# A minibinder for a DUF6919 protein

The target is a DUF6919 domain-containing protein from Actinomycetes. Its site is an exposed β-strand edge flanked by loops, where the fourth strand of a 63-residue minibinder pairs up. All structures and binding effects described here are computed, and none is measured.

Target sequence: MKFPFTWPWMSRADRRTWRAARTVTDLGELMARWLEGDIASRPGYEARWGPDAETSPLVPTLAALCRAGYITTGSQPGLTGLGANGGWWEQHAWIDLVVTDRALLDRLVATVDGVMLVRVHDHHRGAPAANVGPSVVATTCDGEPRMEVGARTRAIDMPRLWPGLHRDLYEEITHGWYVTVVAPTAGSGGDRLLWDLLDEVSSGRERDEPDWWTYEPEPGECRLCGAPILHSGPYCGPACQIADQGDPSPEPRKAVS

Starting binder: MEFRRSDDFRVEVDLDPEGRVERIIVLEGNDVYIFPAAFEPEVREVLRRVAEDVESGRMELVP

Predicted starting complex, target first:
């Protein structure tokens, strides 16, 4: 397969803007502006692509992380419900990001430690040629795994993750710490906790909360039958959603950046 | 409690006051993996591997 020779959907001005970034701080500002819609295009993304509708509520958090030096590369909100395919989807909130400053890494890990699954891959000697095995199941449909996250980024994948950057910035960002954080429960309960912790990380405030690792989410109740539920959504399962609403919900989508 | 195969591979198992696993931290080279107890399949697999390595003498509990 040949790589594309050009990105014809990007303006010359946008290409110059991304290539002019020299530091992770520069990249973070550009990523935040792209997420916010201030920059129309990003290398490797078609000009009309922005954050998916599913990630639109997350843009303030993602942009703040990027401006703080946590370069987000992928994310997913927590969700449960019937998808367009008629299956019952359960997805955990998660985020992938890159950081090149040890103090920022330590702050992130300390803030989410004890409550979130955390994977930190140190690439200071470069990315490996291969990844081994799945990392963590983050999405199921009818109980079957559909998405796994937290795999180590391979060297062959780095140019596709960071297209169109200045060489010095590319070298810096590809030798950073690659971090995945995953909420422990599917749906909106774990989702709210993850995004609240990430807002704390991006703010620079010291963590002063009690032991987060002892947190147990309060059960919600099924809107139809009253059964306790621990996942997002108002129903305990697909039967109750169908009985109450009739139509399946749209299939959840993976967030970009 | 900490289990160590080498300077580059260590597993820390943190327990709650009742002695149940609260989380596991795996240190492999410079990589860090943190598994809270809610990720039961991953926790179980790590514990299984630790037990196997300890029985074979490849890994030992650090006081």
């Amino acid at each position: 397969m040949k790589f594309p020779f050009t990105w014809p959907w990007m303006s010359r001005a946008d290409r110059r803007t991304w290539r002019a970034a020299r530091t992770v701080t520069d990249l973070g500002e550009l990523m935040a502006r792209w997420l916010e819609g201030d920059i129309a295009s990003r290398p490797g993304y078609e000009a009309r692509w922005g954050p998916d509708a599913e990630t639109s509520p997350l843009v303030p958090t993602l942009a703040a992380l990027c401006r703080a030096g946590y370069i987000t590369t992928g994310s997913q909100p927590g969700l449960t419900g019937l998808g367009a395919n008629g299956g019952w989807w359960e997805q955990h909130a998660w985020i992938d990001l890159v950081v090149t400053d040890r103090a920022l890494l330590d702050r992130l890990v300390a803030t989410v430690d004890g409550v979130m699954l955390v994977r930190v891959h140190d690439h200071h000697r470069g990315a490996p040629a291969a990844n081994v095995g799945p990392s963590v199941v983050a999405t199921t449909c009818d109980g079957e795994p559909r998405m796994e996250v937290g795999a180590r980024t391979r060297a062959i994948d780095m140019p596709r993750l960071w297209p169109g950057l200045h060489r010095d910035l590319y070298e810096e960002i590809t030798h950073g710490w690659y971090v995945t954080v995953v909420a422990p429960t599917a749906g909106s309960g774990g989702d709210r906790l993850l995004w609240d912790l990430l807002d704390e990380v991006s703010s620079g405030r010291e963590r002063d909360e009690p032991d987060w690792w002892t947190y147990e989410p309060e059960p919600g109740e099924c809107r139809l039958c009253g059964a306790p539920i621990l996942h997002s959504g108002p129903y305990c399962g697909p039967a109750c959603q169908i009985a109450d609403q009739g139509d399946p919900s749209p299939e959840p989508r993976k967030a970009v950046s | 409690m900490e289990f160590r195969r080498s300077d580059d591979f260590r597993v820390e198992v943190d327990l709650d006051p009742e002695g149940r696993v609260e989380r596991i931290i795996v240190l492999e080279g410079n990589d860090v993996y943190i598994f809270p107890a809610a990720f039961e399949p991953e926790v179980r697999e790590v514990l299984r591997r630790v037990a196997e390595d300890v029985e074979s003498g490849r890994m030992e509990l650090v006081p």

Each trial alters the running best, initially this starting binder.

## Salt bridges beside the paired strands

Binder Asp31, in strand 4, rests against target His121, hydrogen-bonds to the Asp122 backbone and forms a salt bridge with Arg152. Where does Asp31Glu land relative to the running best?

Below it in predicted binding, with no reliable pose. The charge is unchanged, so the extra methylene may carry the carboxylate out of register with its partners.

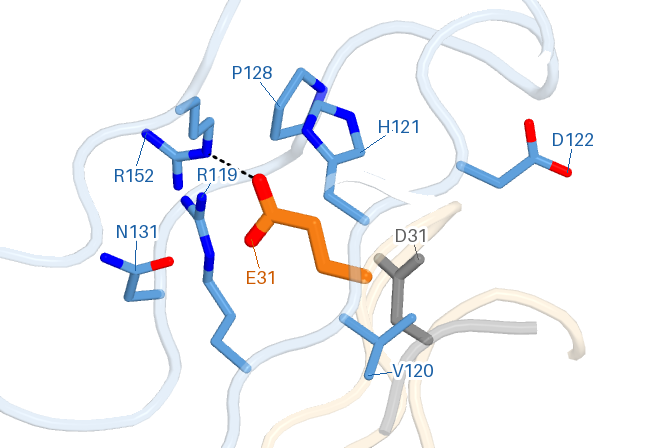
Asp31Glu, with the old side chain gray, the new one orange, and target residues including His121, Asp122 and Arg152 blue. These views use one predicted model apiece and draw its polar contacts as dashes; the description keeps to bonds found in a majority of the models.

Does Asp31Gln, at that same link to target Arg152, improve binding?

No, predicted binding is far worse, and the binder's placement is uncertain. Glutamine adds length and also removes the charge, which may explain the heavier penalty.

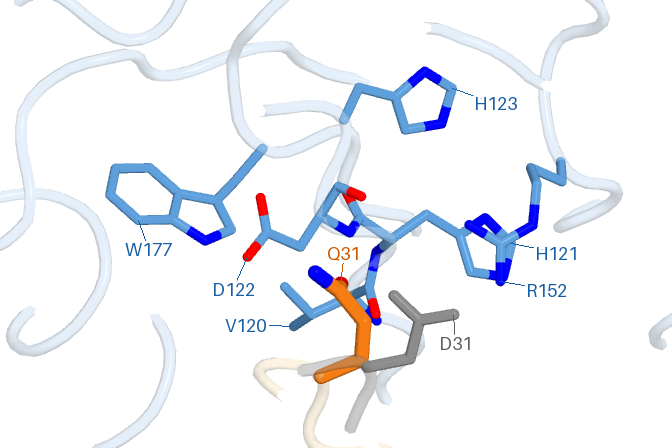
Asp31Gln overlaid on the earlier pose, near target His121, Asp122 and Arg152.

Binder Arg23, in strand 3, forms a salt bridge with target Asp113. What is the expected affinity change for Arg23His?

A large decrease, with no dependable pose. Histidine, shorter and mostly neutral, probably cannot sustain the bridge.

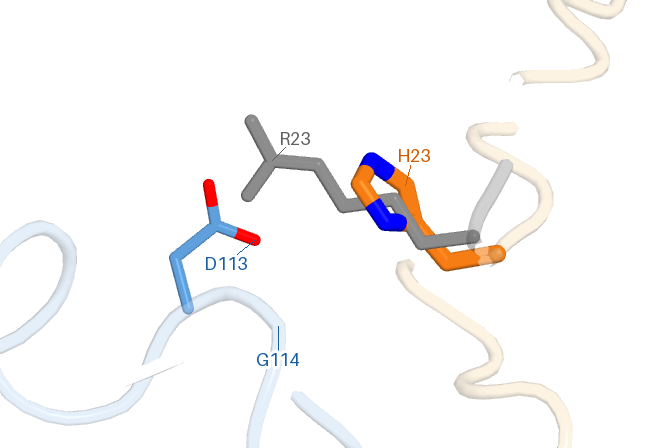
Arg23His beside target Asp113 and Gly114.

## Strand 4 and its flanking loops

Binder Phe35 lies against target Leu117. What happens to binding with Phe35Tyr?

It is predicted to rise sharply, and the change is carried forward. Tyrosine keeps the Leu117 contact and hydrogen-bonds to target Arg119, so its hydroxyl plausibly adds a polar anchor while the ring still packs. Elsewhere, binder Glu28 and Tyr33 reach target Val132, while binder Phe39 leaves target Val136.

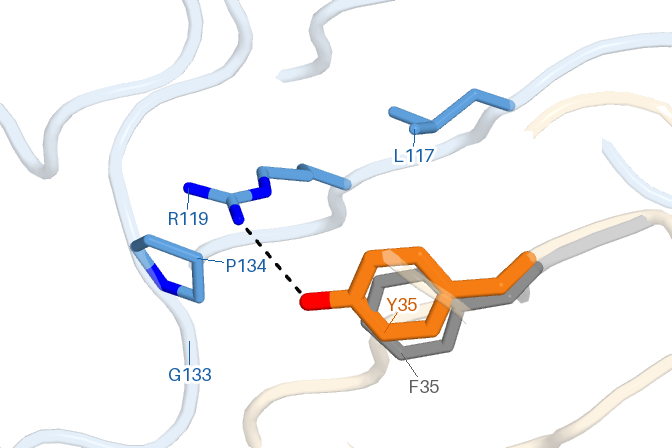
Phe35Tyr among target Leu117, Arg119, Gly133 and Pro134.

Binder Val32 shares a backbone hydrogen bond with target Val120. True or false: Val32Asn changes binding very little?

False; modelled binding deteriorates badly. The backbone bond survives, though binder Tyr33 loses target Val132. Asparagine favors strands less than valine does and may unsettle the pairing.

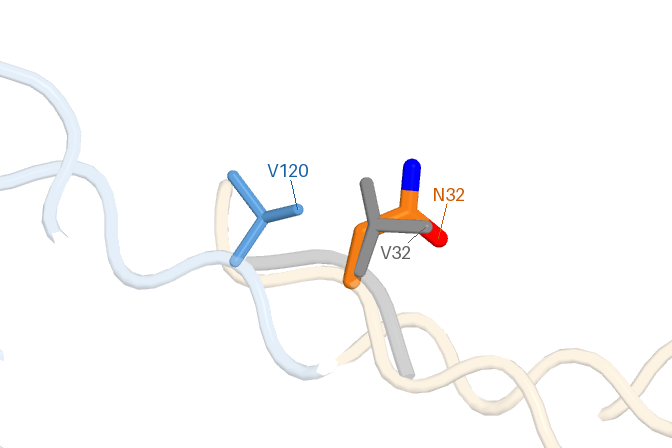
Val32Asn opposite target Val120.

Binder Arg5, in strand 1, has no lasting target contact, while Asn30, in the loop before strand 4, touches target Asp122 and Arg125. Would Arg5Met with Asn30Gly be expected to raise or lower binding?

Raise it, most likely, and both changes stay. Met5 also lacks a lasting contact, Gly30 only grazes target Val120, Asp122 and Arg125, and binder Glu28 loses target Val132. Glycine may ease the turn, but neither change can be credited alone.

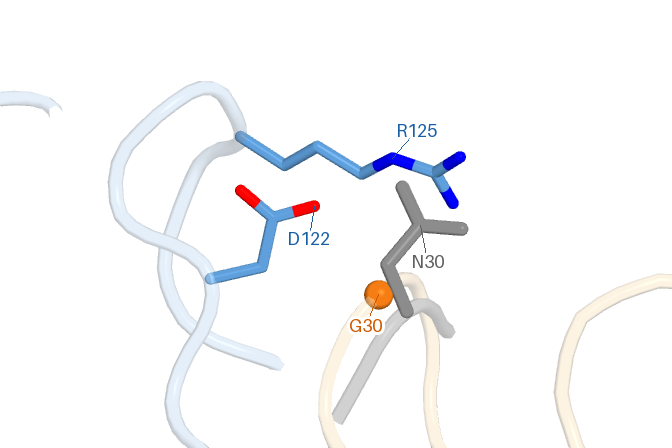
Asn30Gly near target Asp122 and Arg125.

Binder Ile34 meets target Val118 through both a backbone hydrogen bond and packing. Where does Ile34Gln fall relative to the running best?

Far below it in the predictions, without a trustworthy pose. A flexible, polar side chain probably suits this hydrophobic stretch of strand poorly.

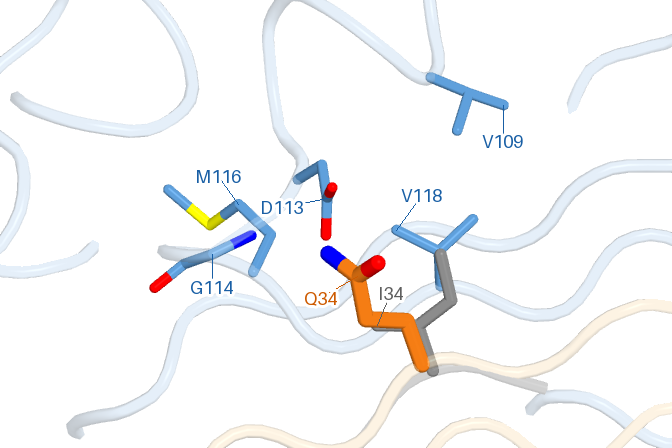
Ile34Gln overlaid on the earlier pose, near target Val109, Met116 and Val118.

Binder Asp31 now touches target Pro128 as well as His121, Asp122 and Arg152. Does Asp31Gln improve binding in this setting?

No, computed binding is again far worse and the pose unresolved. The gains elsewhere apparently cannot make up for losing aspartate.

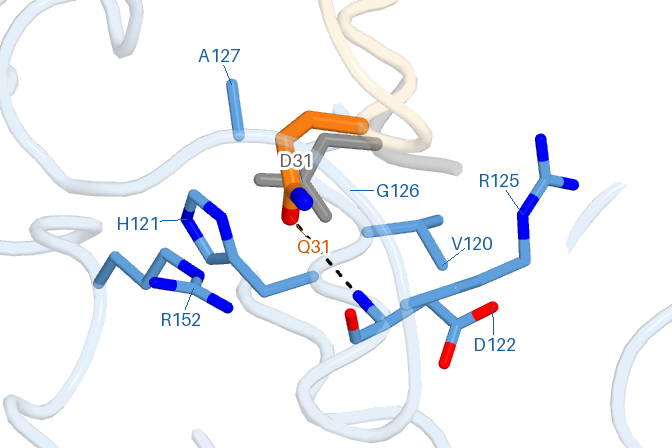
Asp31Gln near target His121, Asp122, Arg125 and Arg152.

Binder Gly30 only brushes target Val120, Asp122 and Arg125. What affinity change is expected for Gly30Ile?

A steep decrease. Isoleucine settles against Asp122 and Arg125, and binder Ala38 and Phe39 gain target Pro184 and Val136, respectively, but binder Glu28 and Asp31 lose target Pro128. The turn may need a backbone shape that a β-branched residue resists.

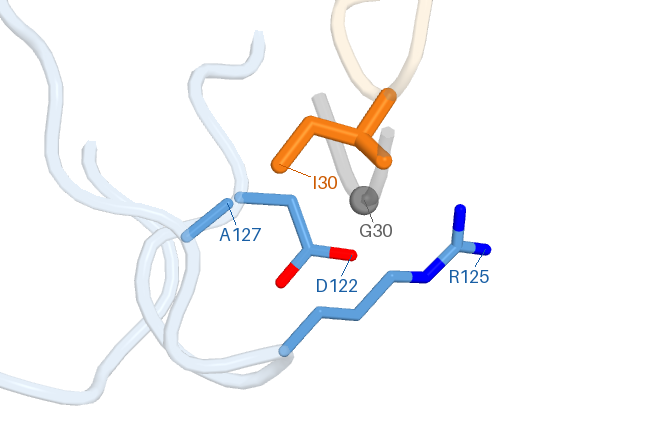
Gly30Ile beside target Asp122, Arg125 and Ala127.

What happens to binding when Asp31Ser shortens the residue that meets target His121, Asp122, Pro128 and Arg152?

It is predicted to drop a long way. Serine makes only a hydrogen bond to His121, while binder Tyr33 loses its own bond to that histidine. New contacts, including a backbone bond from binder Gly30 to target Asp122, seem unable to replace the salt bridge.

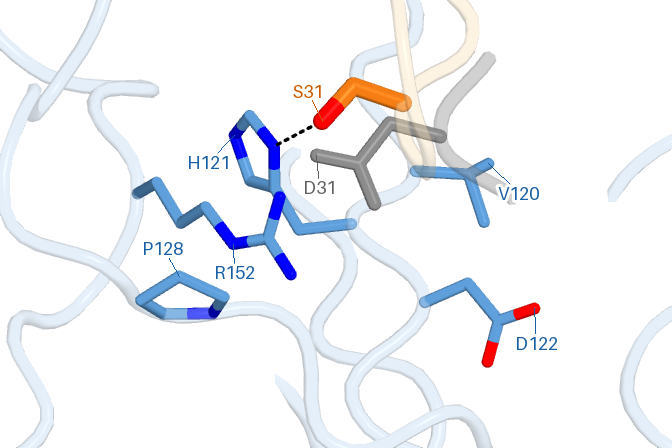
Asp31Ser among target His121, Asp122, Pro128 and Arg152.

Binder Phe39, in the loop after strand 4, nestles against target Leu117, Val182, Ala183 and Pro184. Is it true that Phe39Trp changes binding very little?

No; predicted binding deteriorates greatly. Tryptophan keeps those partners and adds target His92 and Val136, yet binder Glu28 and Asp31 lose target Pro128. The larger ring may shift the binder at the expense of the interface's other end.

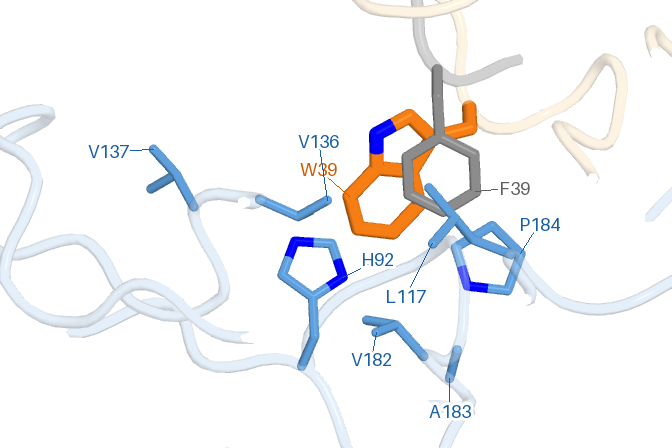
Phe39Trp among target His92, Leu117, Val136, Val182 and Pro184.

Binder Val32 still pairs with the backbone of target Val120. Would Val32Ile be expected to raise or lower binding?

Neither; it likely stays about the same, and valine is retained. Isoleucine keeps the bond and adds packing against Val120. Both residues are hydrophobic and β-branched, which may be what counts here.

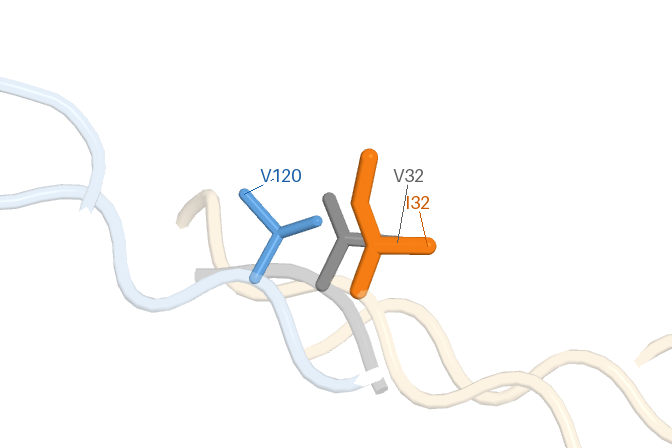
Val32Ile opposite target Val120.

Where does Val32Arg, at the same pairing with target Val120, land relative to the running best?

Below it in predicted binding. The backbone bond persists, so the contacts do not explain the drop, although it fits a preference for β-branched hydrophobic residues.

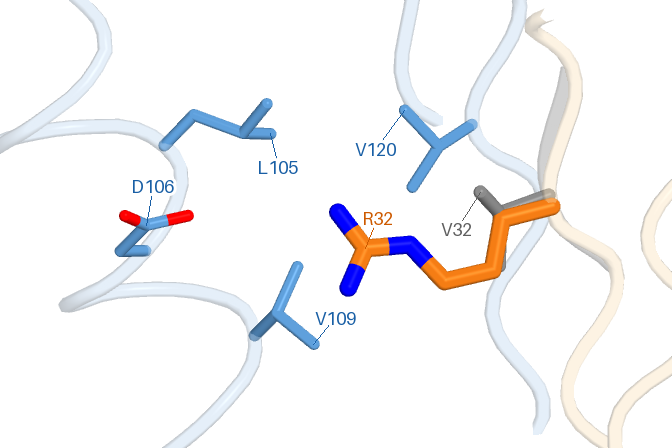
Val32Arg near target Leu105, Asp106, Val109 and Val120.

Binder Tyr33 lies across target Arg119, His121 and Gly133 and hydrogen-bonds to His121. Does Tyr33Ile improve binding?

No, it makes modelled binding much worse. Isoleucine touches target Arg119 and Val132 but gives up His121 and Gly133, and binder Ile34 stops packing against target Val118. The ring's reach and its hydroxyl probably both contribute.

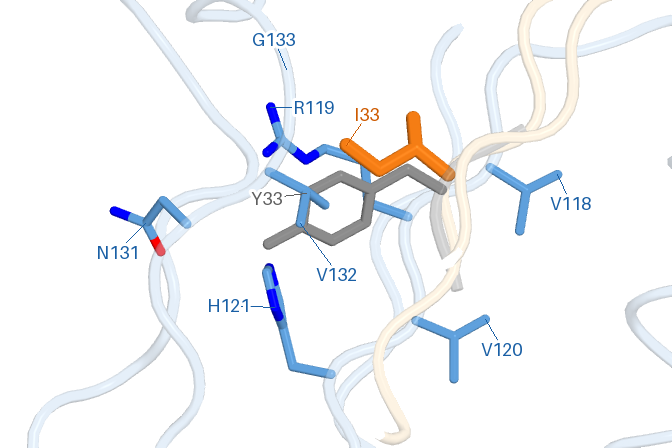
Tyr33Ile among target Arg119, His121, Val132 and Gly133.

What is the expected affinity change for Asp31Trp, which replaces the carboxylate held among target His121, Asp122, Pro128 and Arg152?

A large decrease, and no convincing pose emerges. The indole cannot form the salt bridge and is probably too bulky.

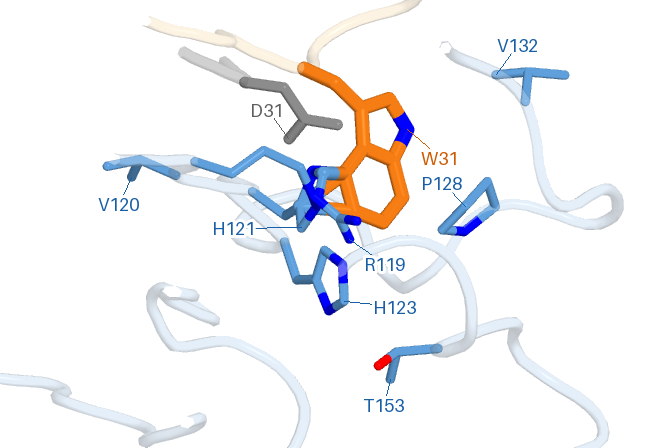
Asp31Trp near target His121, His123 and Pro128.

## The binder's sheet and the target loop around Val132

Binder Phe9, in strand 2, leans on target Val132. What happens to binding with Phe9Val?

It is predicted to go up, and the change is kept. Val9 touches target Ala130, binder Val26 reaches Val132, and binder Glu28 hydrogen-bonds to the target backbone at Val132 and Gly133. Removing the ring may let this loop settle closer to the sheet.

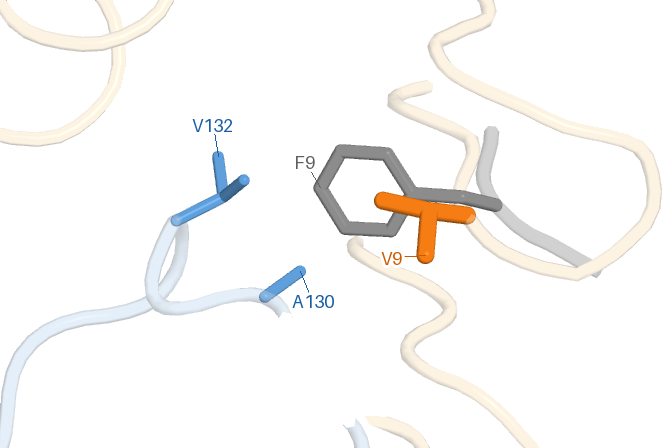
Phe9Val beside target Ala130 and Val132.

Besides making those backbone bonds, binder Glu28, in strand 3, rests against target Pro128 and Ala130. True or false: Glu28Ile changes binding very little?

False; computed binding falls sharply. Isoleucine touches target Pro128 and Val132, but its side chain cannot hydrogen-bond. Binder Val9 loses target Ala130, and binder Tyr35 loses its packing against target Gly133 and its bond to the Pro134 backbone, suggesting that glutamate holds the loop in place.

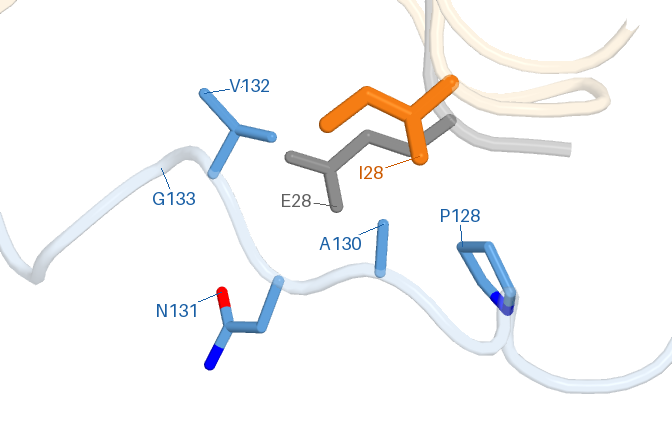
Glu28Ile among target Pro128, Ala130, Val132 and Gly133.

## The whole interface

The best design in the series carries Arg5Met, Phe9Val, Asn30Gly and Phe35Tyr. It ranks far above the start in predicted binding, with a confidently modelled interface.

Its sequence: MEFRMSDDVRVEVDLDPEGRVERIIVLEGGDVYIYPAAFEPEVREVLRRVAEDVESGRMELVP

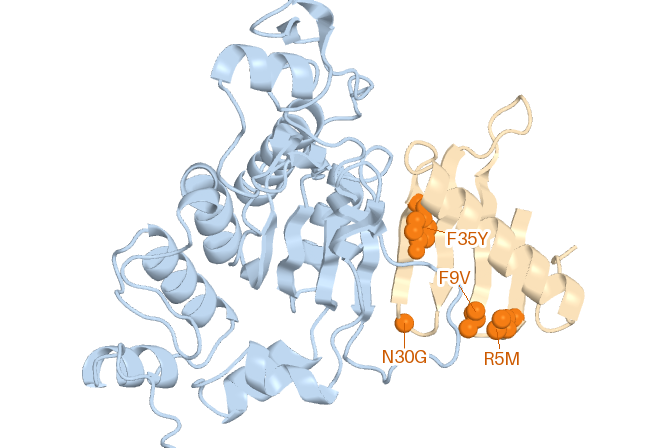
The final complex, with the target pale blue, the binder pale orange and side chains that differ from the start as orange spheres.

What does this target want from a binder?

The predictions favor a strand paired with target Val118 and Val120, with valine or isoleucine at binder position 32 and isoleucine at 34. Tyrosines at 33 and 35 combine packing with hydrogen bonds to target His121 and Arg119. Salt bridges flank the pairing, from binder Arg23 to target Asp113 and from binder Asp31 to target Arg152, and no substitute tried matches that aspartate.

Around this core, they favor phenylalanine at 39, glycine at 30 (introduced together with Met5), and a compact Val9 alongside the hydrogen-bonding Glu28. The binder's helix also meets target Asn131, Val132 and Pro134, though no trial probes it.

They disfavor removing those charges, putting polar residues at 32 or 34, losing the tyrosine at 33, and placing isoleucine at 30 or tryptophan at 39, where extra contacts come with weaker predicted binding.